Interviewer: How does this minibinder sit on its target, a YfcL family protein from Thalassotalea?

Target: MVHLSDLYHHFDQLAAQDVISDELFASSYIRGFIALSAGEFGDENQVISTPLIEHVSESMTAARTELSPSDREVVKCYWHQLIEQLAVKG

Starting design: HPPPTYEIRLLLFGKEETEESIRYEIGVIIDKIEDGVKRWIGFKLLYVDAFKESIDEIAKRIIEKAKEVDPEVEVDEEELKEKIRKILSQ

Folding the sequences together gives this model.
Amino acid sequence: MVHLSDLYHHFDQLAAQDVISDELFASSYIRGFIALSAGEFGDENQVISTPLIEHVSESMTAARTELSPSDREVVKCYWHQLIEQLAVKG
Amino acid sequence: HPPPTYEIRLLLFGKEETEESIRYEIGVIIDKIEDGVKRWIGFKLLYVDAFKESIDEIAKRIIEKAKEVDPEVEVDEEELKEKIRKILSQ
Repeated sequence: MVHLSDLYHHFDQLAAQDVISDELFASSYIRGFIALSAGEFGDENQVISTPLIEHVSESMTAARTELSPSDREVVKCYWHQLIEQLAVKG
Repeated sequence: HPPPTYEIRLLLFGKEETEESIRYEIGVIIDKIEDGVKRWIGFKLLYVDAFKESIDEIAKRIIEKAKEVDPEVEVDEEELKEKIRKILSQ
């Protein structure tokens, strides 16, 4: 089971590398949406759930015009990979 | 108990220079400090054009974006402006 705090720790490790990259951009962007959604499902100790993932996905889809087409693809690809990794670790 | 305080971190994810503009893609990370613990509570994306906006205007926009995450955000504006100047010098 993967807790939200574990995912945040992973994102913090990426940011600590002090390297601007597509991965840092996508993870930072997605974390913002996770933070907005997560309060409906618990605190940072919550297990990352399918409802949370769906809520985040819906929120990002609703805001997709905020991103350029290329940034949108970077975020989409990273989110898909992250969801697959979370399902395997689950 | 003291009230929470906030910090804003800025990341430069993109810069596009044309004959009429210099556009910066800025990531805005909002940290909340509560009882000595710093937590990343949000992320916002901001596009600015350094030819069309002053440092003061950019700072106000960043604060407005941060308040979308937490309406009680208050930061040292002069520290924020210095961070903006560093971003724009890249």

Designer: It lays three strands against a largely helical surface. Binder Leu11 and Phe13 cover target Ile20 and Leu24, and binder Phe13 and Leu45 meet target Phe25. Binder Trp40 and Phe43 lie along target Ser28, Tyr29 and Arg31, while binder Arg39 pairs with target Glu44. All structures and outcomes here are computed and would need confirming by experiment. Each variant is built on the best design so far, the reference.

Interviewer: Binder Glu25 sits near target Asp71, and binder Tyr47 grazes target Glu66, Leu67, Ser68 and Asp71. After Glu25 to Lys and Tyr47 to Phe, is binding more or less avid?

Designer: Far more avid, by prediction, so this becomes the reference. Lys25 forms a salt bridge with target Asp71 and rests on target Phe25. Phe47 only grazes target Glu66, and binder Trp40 gains target Gly32. Turning repulsion into attraction plausibly helps, though this variant cannot separate the mutations.

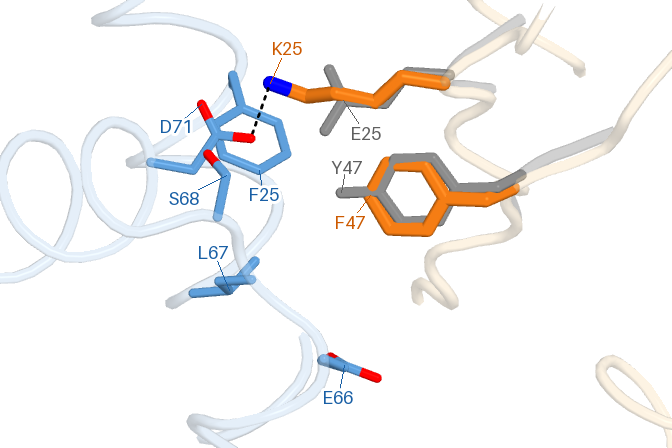
Glu25 to Lys and Tyr47 to Phe, old side chains gray and new orange, with target Phe25, Glu66, Leu67, Ser68 and Asp71 in blue. Only one of the repeated predictions is pictured each time, with dashes for its possible hydrogen bonds; a bond that most other predictions lack is treated as absent in the text.

Interviewer: Glu68, on the binder's helix, has no lasting target contact. How should Glu68 to Lys rank?

Designer: Far below the reference in predicted binding, with no reliable pose. The contacts don't explain why.

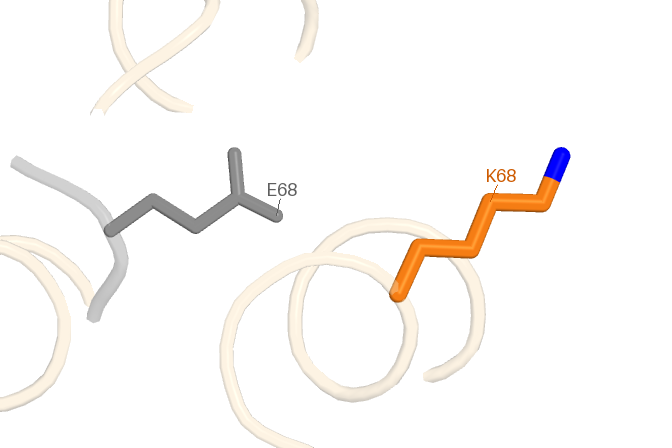
Glu68 to Lys, overlaid on the reference pose, with no target residue nearby.

Interviewer: Binder Phe13 touches target Ile20, Leu24 and Phe25, and binder Phe43 touches target Ser28 and Tyr29. What do Phe13 to Trp and Phe43 to Ala do to the complex?

Designer: They are predicted to weaken it greatly, leaving the placement uncertain. Crowding at 13, a gap at 43, or both could be responsible.

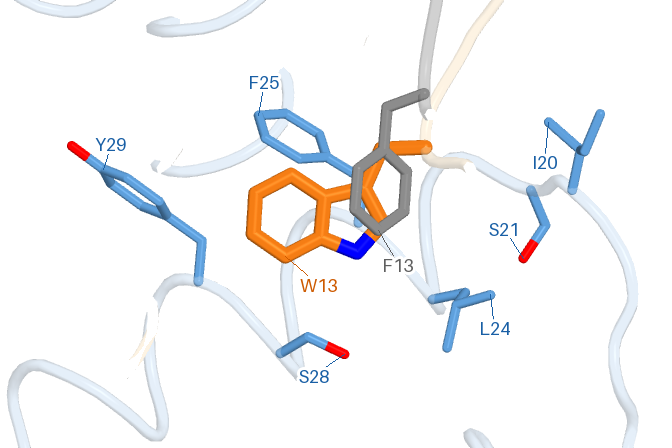
Phe13 to Trp, with target Ile20, Leu24, Phe25, Ser28 and Tyr29.

Interviewer: Phe13 to Ser removes that same ring, and Ile22 to Glu changes a binder residue without steady target contact. More or less avid?

Designer: Much less, the prediction suggests, and no clear pose emerges. Serine probably cannot cover the hydrophobic patch, though the added charge may also matter.

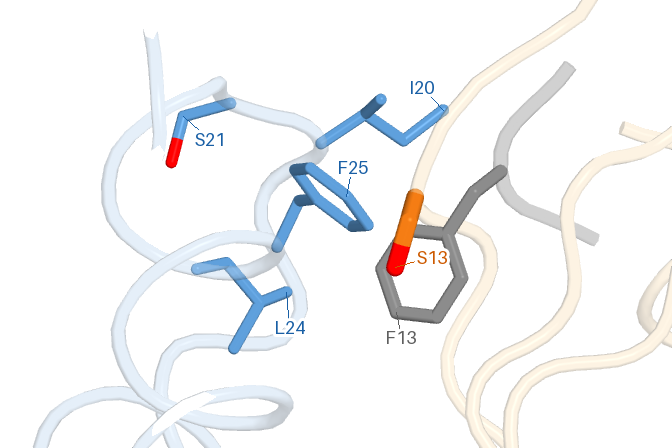
Phe13 to Ser, with target Ile20, Ser21, Leu24 and Phe25.

Interviewer: Binder Trp40, on the third strand, lies against target Arg31 and Gly32. Where does Trp40 to Ile rank?

Designer: Far below the reference, as modelled. The binder shifts: its Ile40 meets target Ala15 and Ala16, and its Phe43 leaves target Tyr29. New hydrogen bonds form, but binder Glu16 approaches the like charge of target Asp71. A broad ring over the small glycine may help hold the original placement.

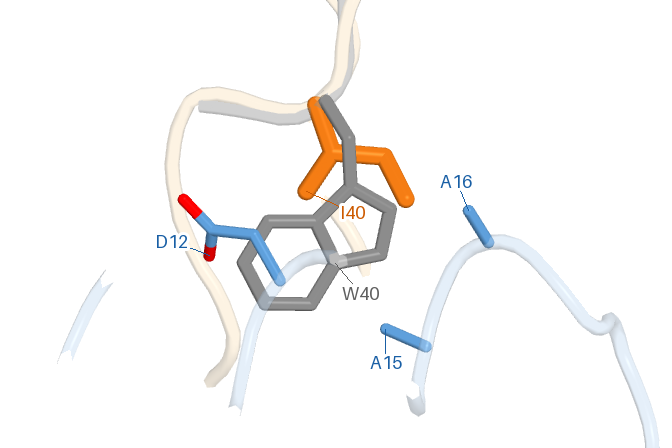
Trp40 to Ile, the old binder overlaid on the variant's pose, with target Asp12, Ala15 and Ala16.

Interviewer: Binder Leu45 nestles against target Phe25 and Tyr29, while binder Phe47 skims target Glu66. What do Leu45 to Lys and Phe47 to Ser do to the complex?

Designer: They should weaken it sharply, and the predicted pose is unreliable. A charge among aromatic rings may be costly, but so may losing Phe47.

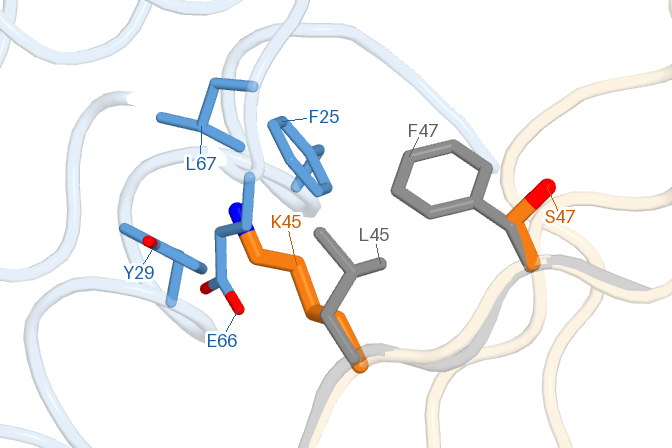
Leu45 to Lys and Phe47 to Ser, overlaid on the reference pose, with target Phe25, Tyr29, Glu66 and Leu67.

Interviewer: Binder Lys25, on the second strand, meets target Phe25 and Asp71. After Lys25 to Met, is binding more or less avid?

Designer: Far less avid, by prediction, with no settled pose. Methionine keeps a long flexible chain but lacks the charge, which points to the salt bridge.

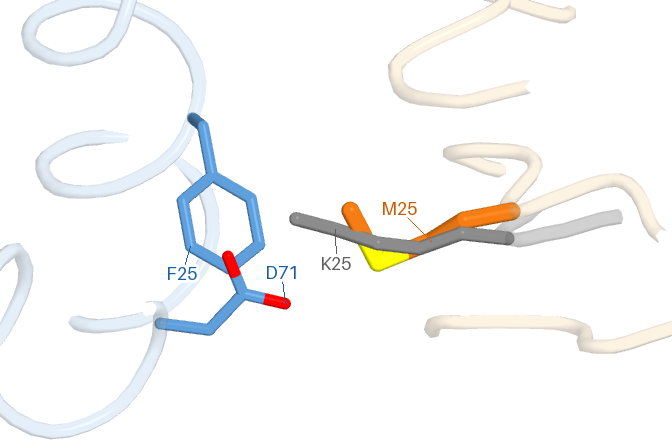
Lys25 to Met, with target Phe25 and Asp71.

Interviewer: How does Lys25 to Ile rank, facing those same partners?

Designer: Far below the reference in computed binding, again without a dependable placement. Isoleucine generally suits strands, but presumably cannot replace the charge pairing.

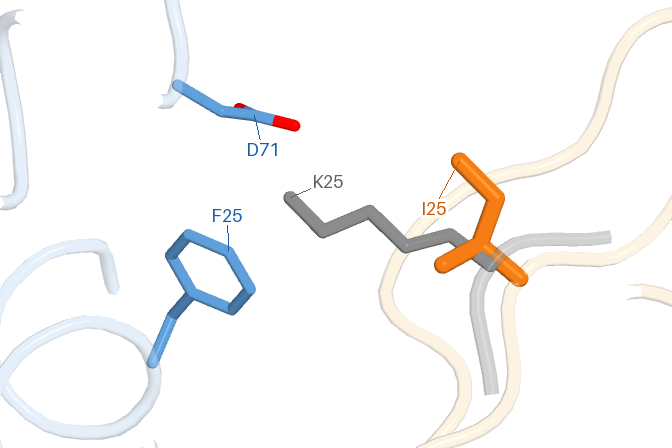
Lys25 to Ile, with target Phe25 and Asp71.

Interviewer: What does binder Leu45 to Arg, beside target Phe25 and Tyr29, do to the complex?

Designer: It is expected to weaken it severely. No trustworthy pose remains, but a long, charged side chain probably fits those rings worse than compact leucine.

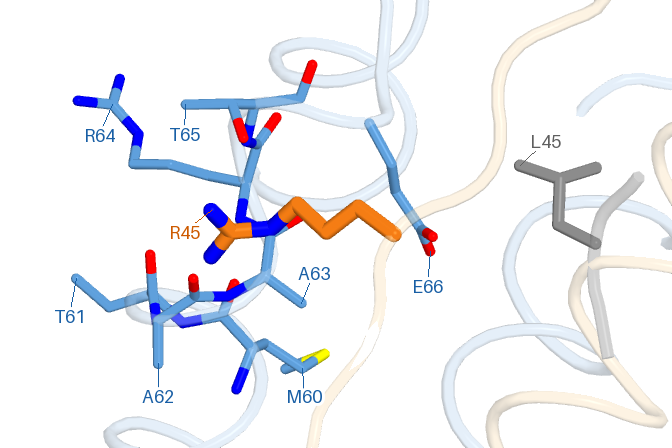
Leu45 to Arg, overlaid on the reference pose, with target Met60 through Glu66.

Interviewer: Binder Phe13 to Val puts a smaller hydrophobic residue by target Ile20, Leu24 and Phe25. More or less avid?

Designer: Much less, as modelled, and the placement is unresolved. Valine likely lacks the reach and flat face to cover that patch.

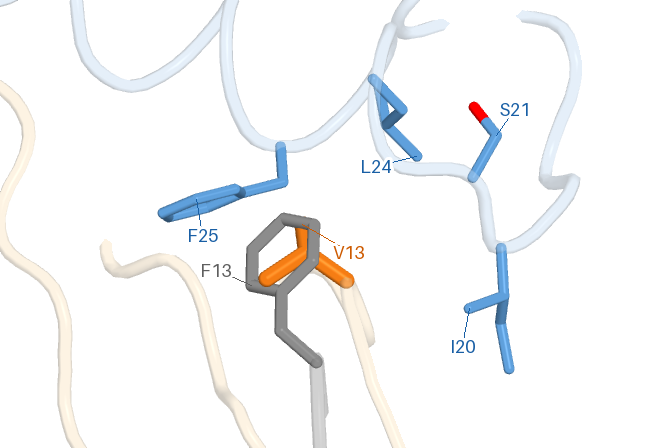
Phe13 to Val, with target Ile20, Ser21, Leu24 and Phe25.

Interviewer: Binder Phe43 rests on target Ser28 and Tyr29. Where does Phe43 to Leu rank?

Designer: Far below the reference, by prediction, with no convincing pose. Leucine is still hydrophobic, so the ring's size or shape seems to matter.

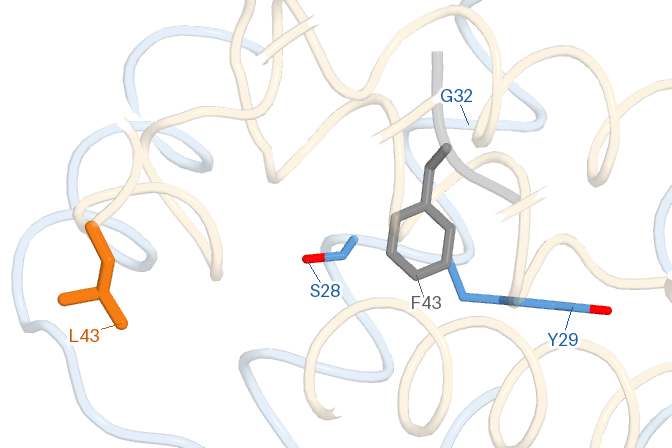
Phe43 to Leu, overlaid on the reference pose, with target Ser28, Tyr29 and Gly32.

Interviewer: Binder Leu45 to Met keeps a nonpolar chain against target Phe25 and Tyr29. What happens to the complex?

Designer: It is predicted to weaken greatly. Met45 still touches both rings, but binder Leu11 loses target Ile20, and binder Trp40 loses target Gly32. Leucine's particular shape may seat the whole sheet.

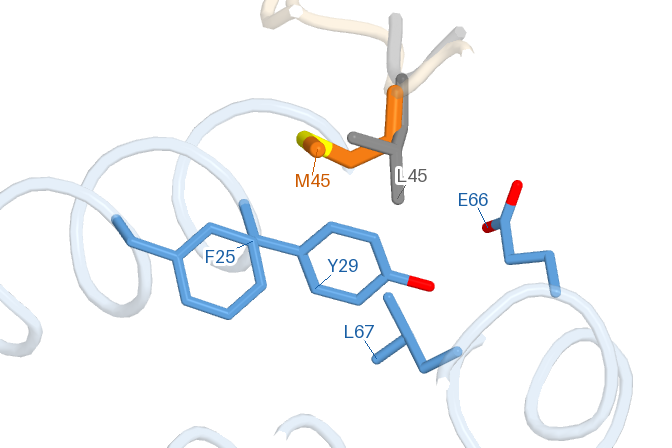
Leu45 to Met, with target Phe25, Tyr29, Glu66 and Leu67.

Interviewer: After binder Phe13 to Glu at the hydrophobic patch, plus Glu68 to Lys away from the interface, is binding more or less avid?

Designer: Far less, the prediction says, with no clear pose. Glutamate should suit that patch poorly, but Glu68 to Lys fares badly alone, so the blame cannot be divided.

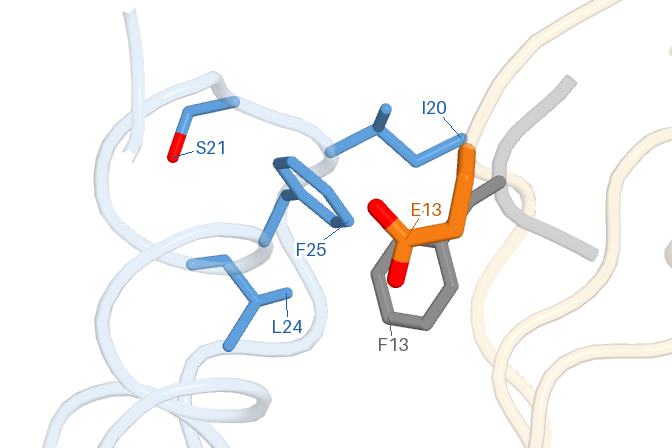
Phe13 to Glu, with target Ile20, Ser21, Leu24 and Phe25.

Interviewer: Binder Leu12, on the first strand, just brushes target Ile20. How does Leu12 to Ile rank?

Designer: About level in predicted binding, so the reference stays. Ile12 brushes the same residue, though binder Lys25 slips off target Phe25. So marginal a position may tolerate a similar side chain.

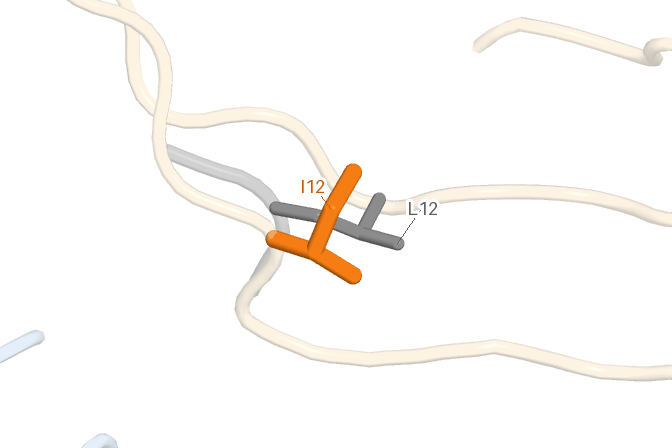
Leu12 to Ile, with no target residue close enough to draw.

Interviewer: Next door, binder Leu11 leans on target Ile20. What does Leu11 to Val do to the complex?

Designer: It strengthens it, as modelled, and Val11 joins the reference. Valine hardly reaches target Ile20, and binder Phe13 loses its packing there too, so the contacts don't explain the gain. Valine's preference for strands might contribute.

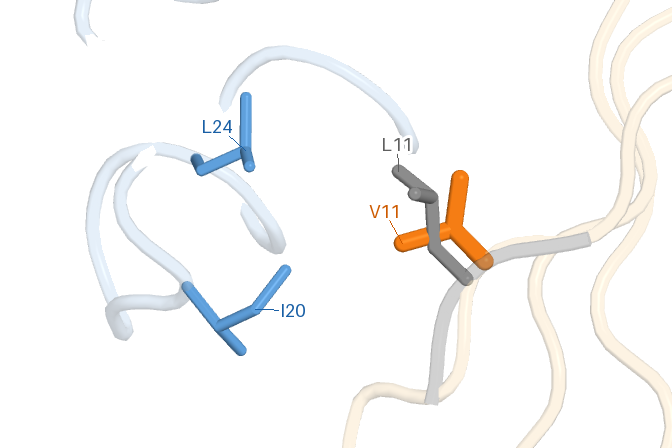
Leu11 to Val, with target Ile20 and Leu24.

Interviewer: Binder Phe13 now covers target Leu24 and Phe25, and binder Trp40 still covers target Arg31 and Gly32. After Phe13 to Leu and Trp40 to Tyr, more or less avid?

Designer: Much less, by prediction, and the pose is uncertain. Both side chains shrink, and either could leave too little packing.

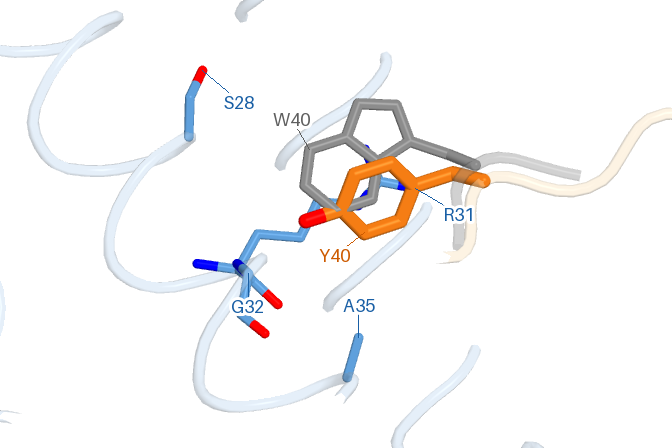
Trp40 to Tyr, overlaid on the reference pose, with target Ser28, Arg31, Gly32 and Ala35.

Interviewer: Binder Lys25 still meets target Phe25 and Asp71. Where does Lys25 to Trp rank?

Designer: Far below the reference in expected binding, with no reliable placement. Like methionine and isoleucine, tryptophan cannot form the salt bridge, the likely common cause.

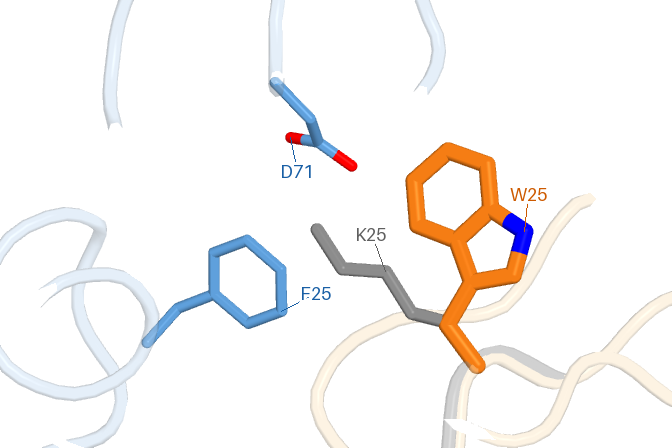
Lys25 to Trp, overlaid on the reference pose, with target Phe25 and Asp71.

Interviewer: Binder Phe47 only skims target Glu66. What does Phe47 to Tyr do to the complex?

Designer: It is predicted to strengthen it, and this becomes the reference. Tyr47 lies against target Leu67 and hydrogen-bonds to target Asp71 and the backbone of target Ser68. Binder Lys25 also packs against that aspartate. The restored hydroxyl probably supplies the gain, suggesting that Lys25 drove the earlier paired improvement.

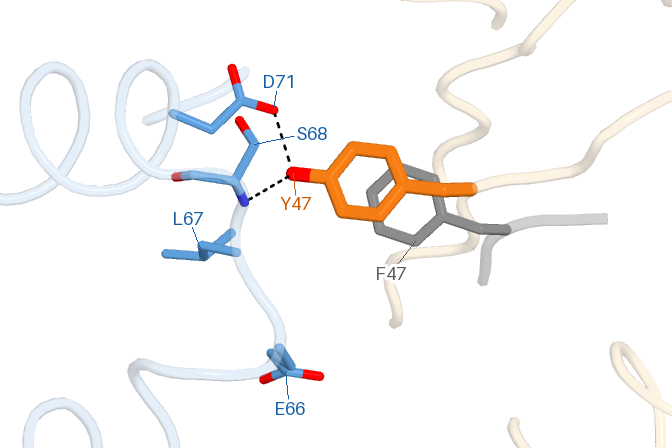
Phe47 to Tyr, with target Glu66, Leu67, Ser68 and Asp71.

Interviewer: Which design is best overall?

Designer: That one, which differs from the start by Leu11 to Val and Glu25 to Lys. Its predicted binding is far better than the start's, and its interface is confidently modelled.

Best design: HPPPTYEIRLVLFGKEETEESIRYKIGVIIDKIEDGVKRWIGFKLLYVDAFKESIDEIAKRIIEKAKEVDPEVEVDEEELKEKIRKILSQ

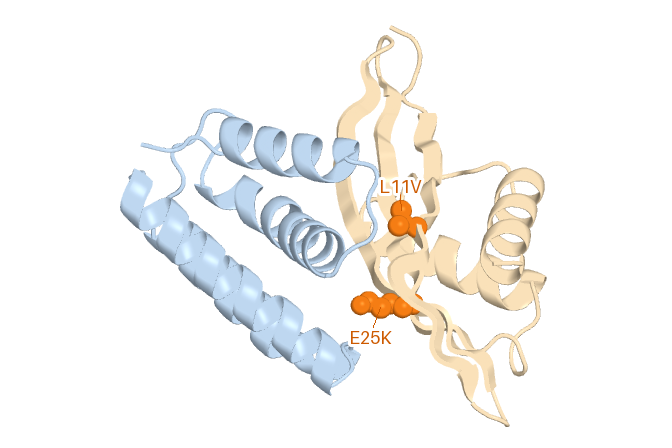
The whole complex, target pale blue and binder pale orange, with side chains that differ from the start as orange spheres.

Interviewer: What does this target want from a binder?

Designer: The predictions favor a closely fitted hydrophobic face on the binder: Phe13 on target Leu24 and Phe25, Leu45 on target Phe25 and Tyr29, Phe43 on target Ser28 and Tyr29, and Trp40 over target Arg31 and Gly32. Beside it, they favor two partners for target Asp71, the positive charge of Lys25 and the hydroxyl of Tyr47. At binder position 11, valine is preferred to leucine.

They argue against shrinking the binder's interface rings, replacing its Leu45 with a positive residue or even methionine, removing the positive charge at 25, or putting lysine at 68. At the central positions, shape appears to matter as well as hydrophobicity.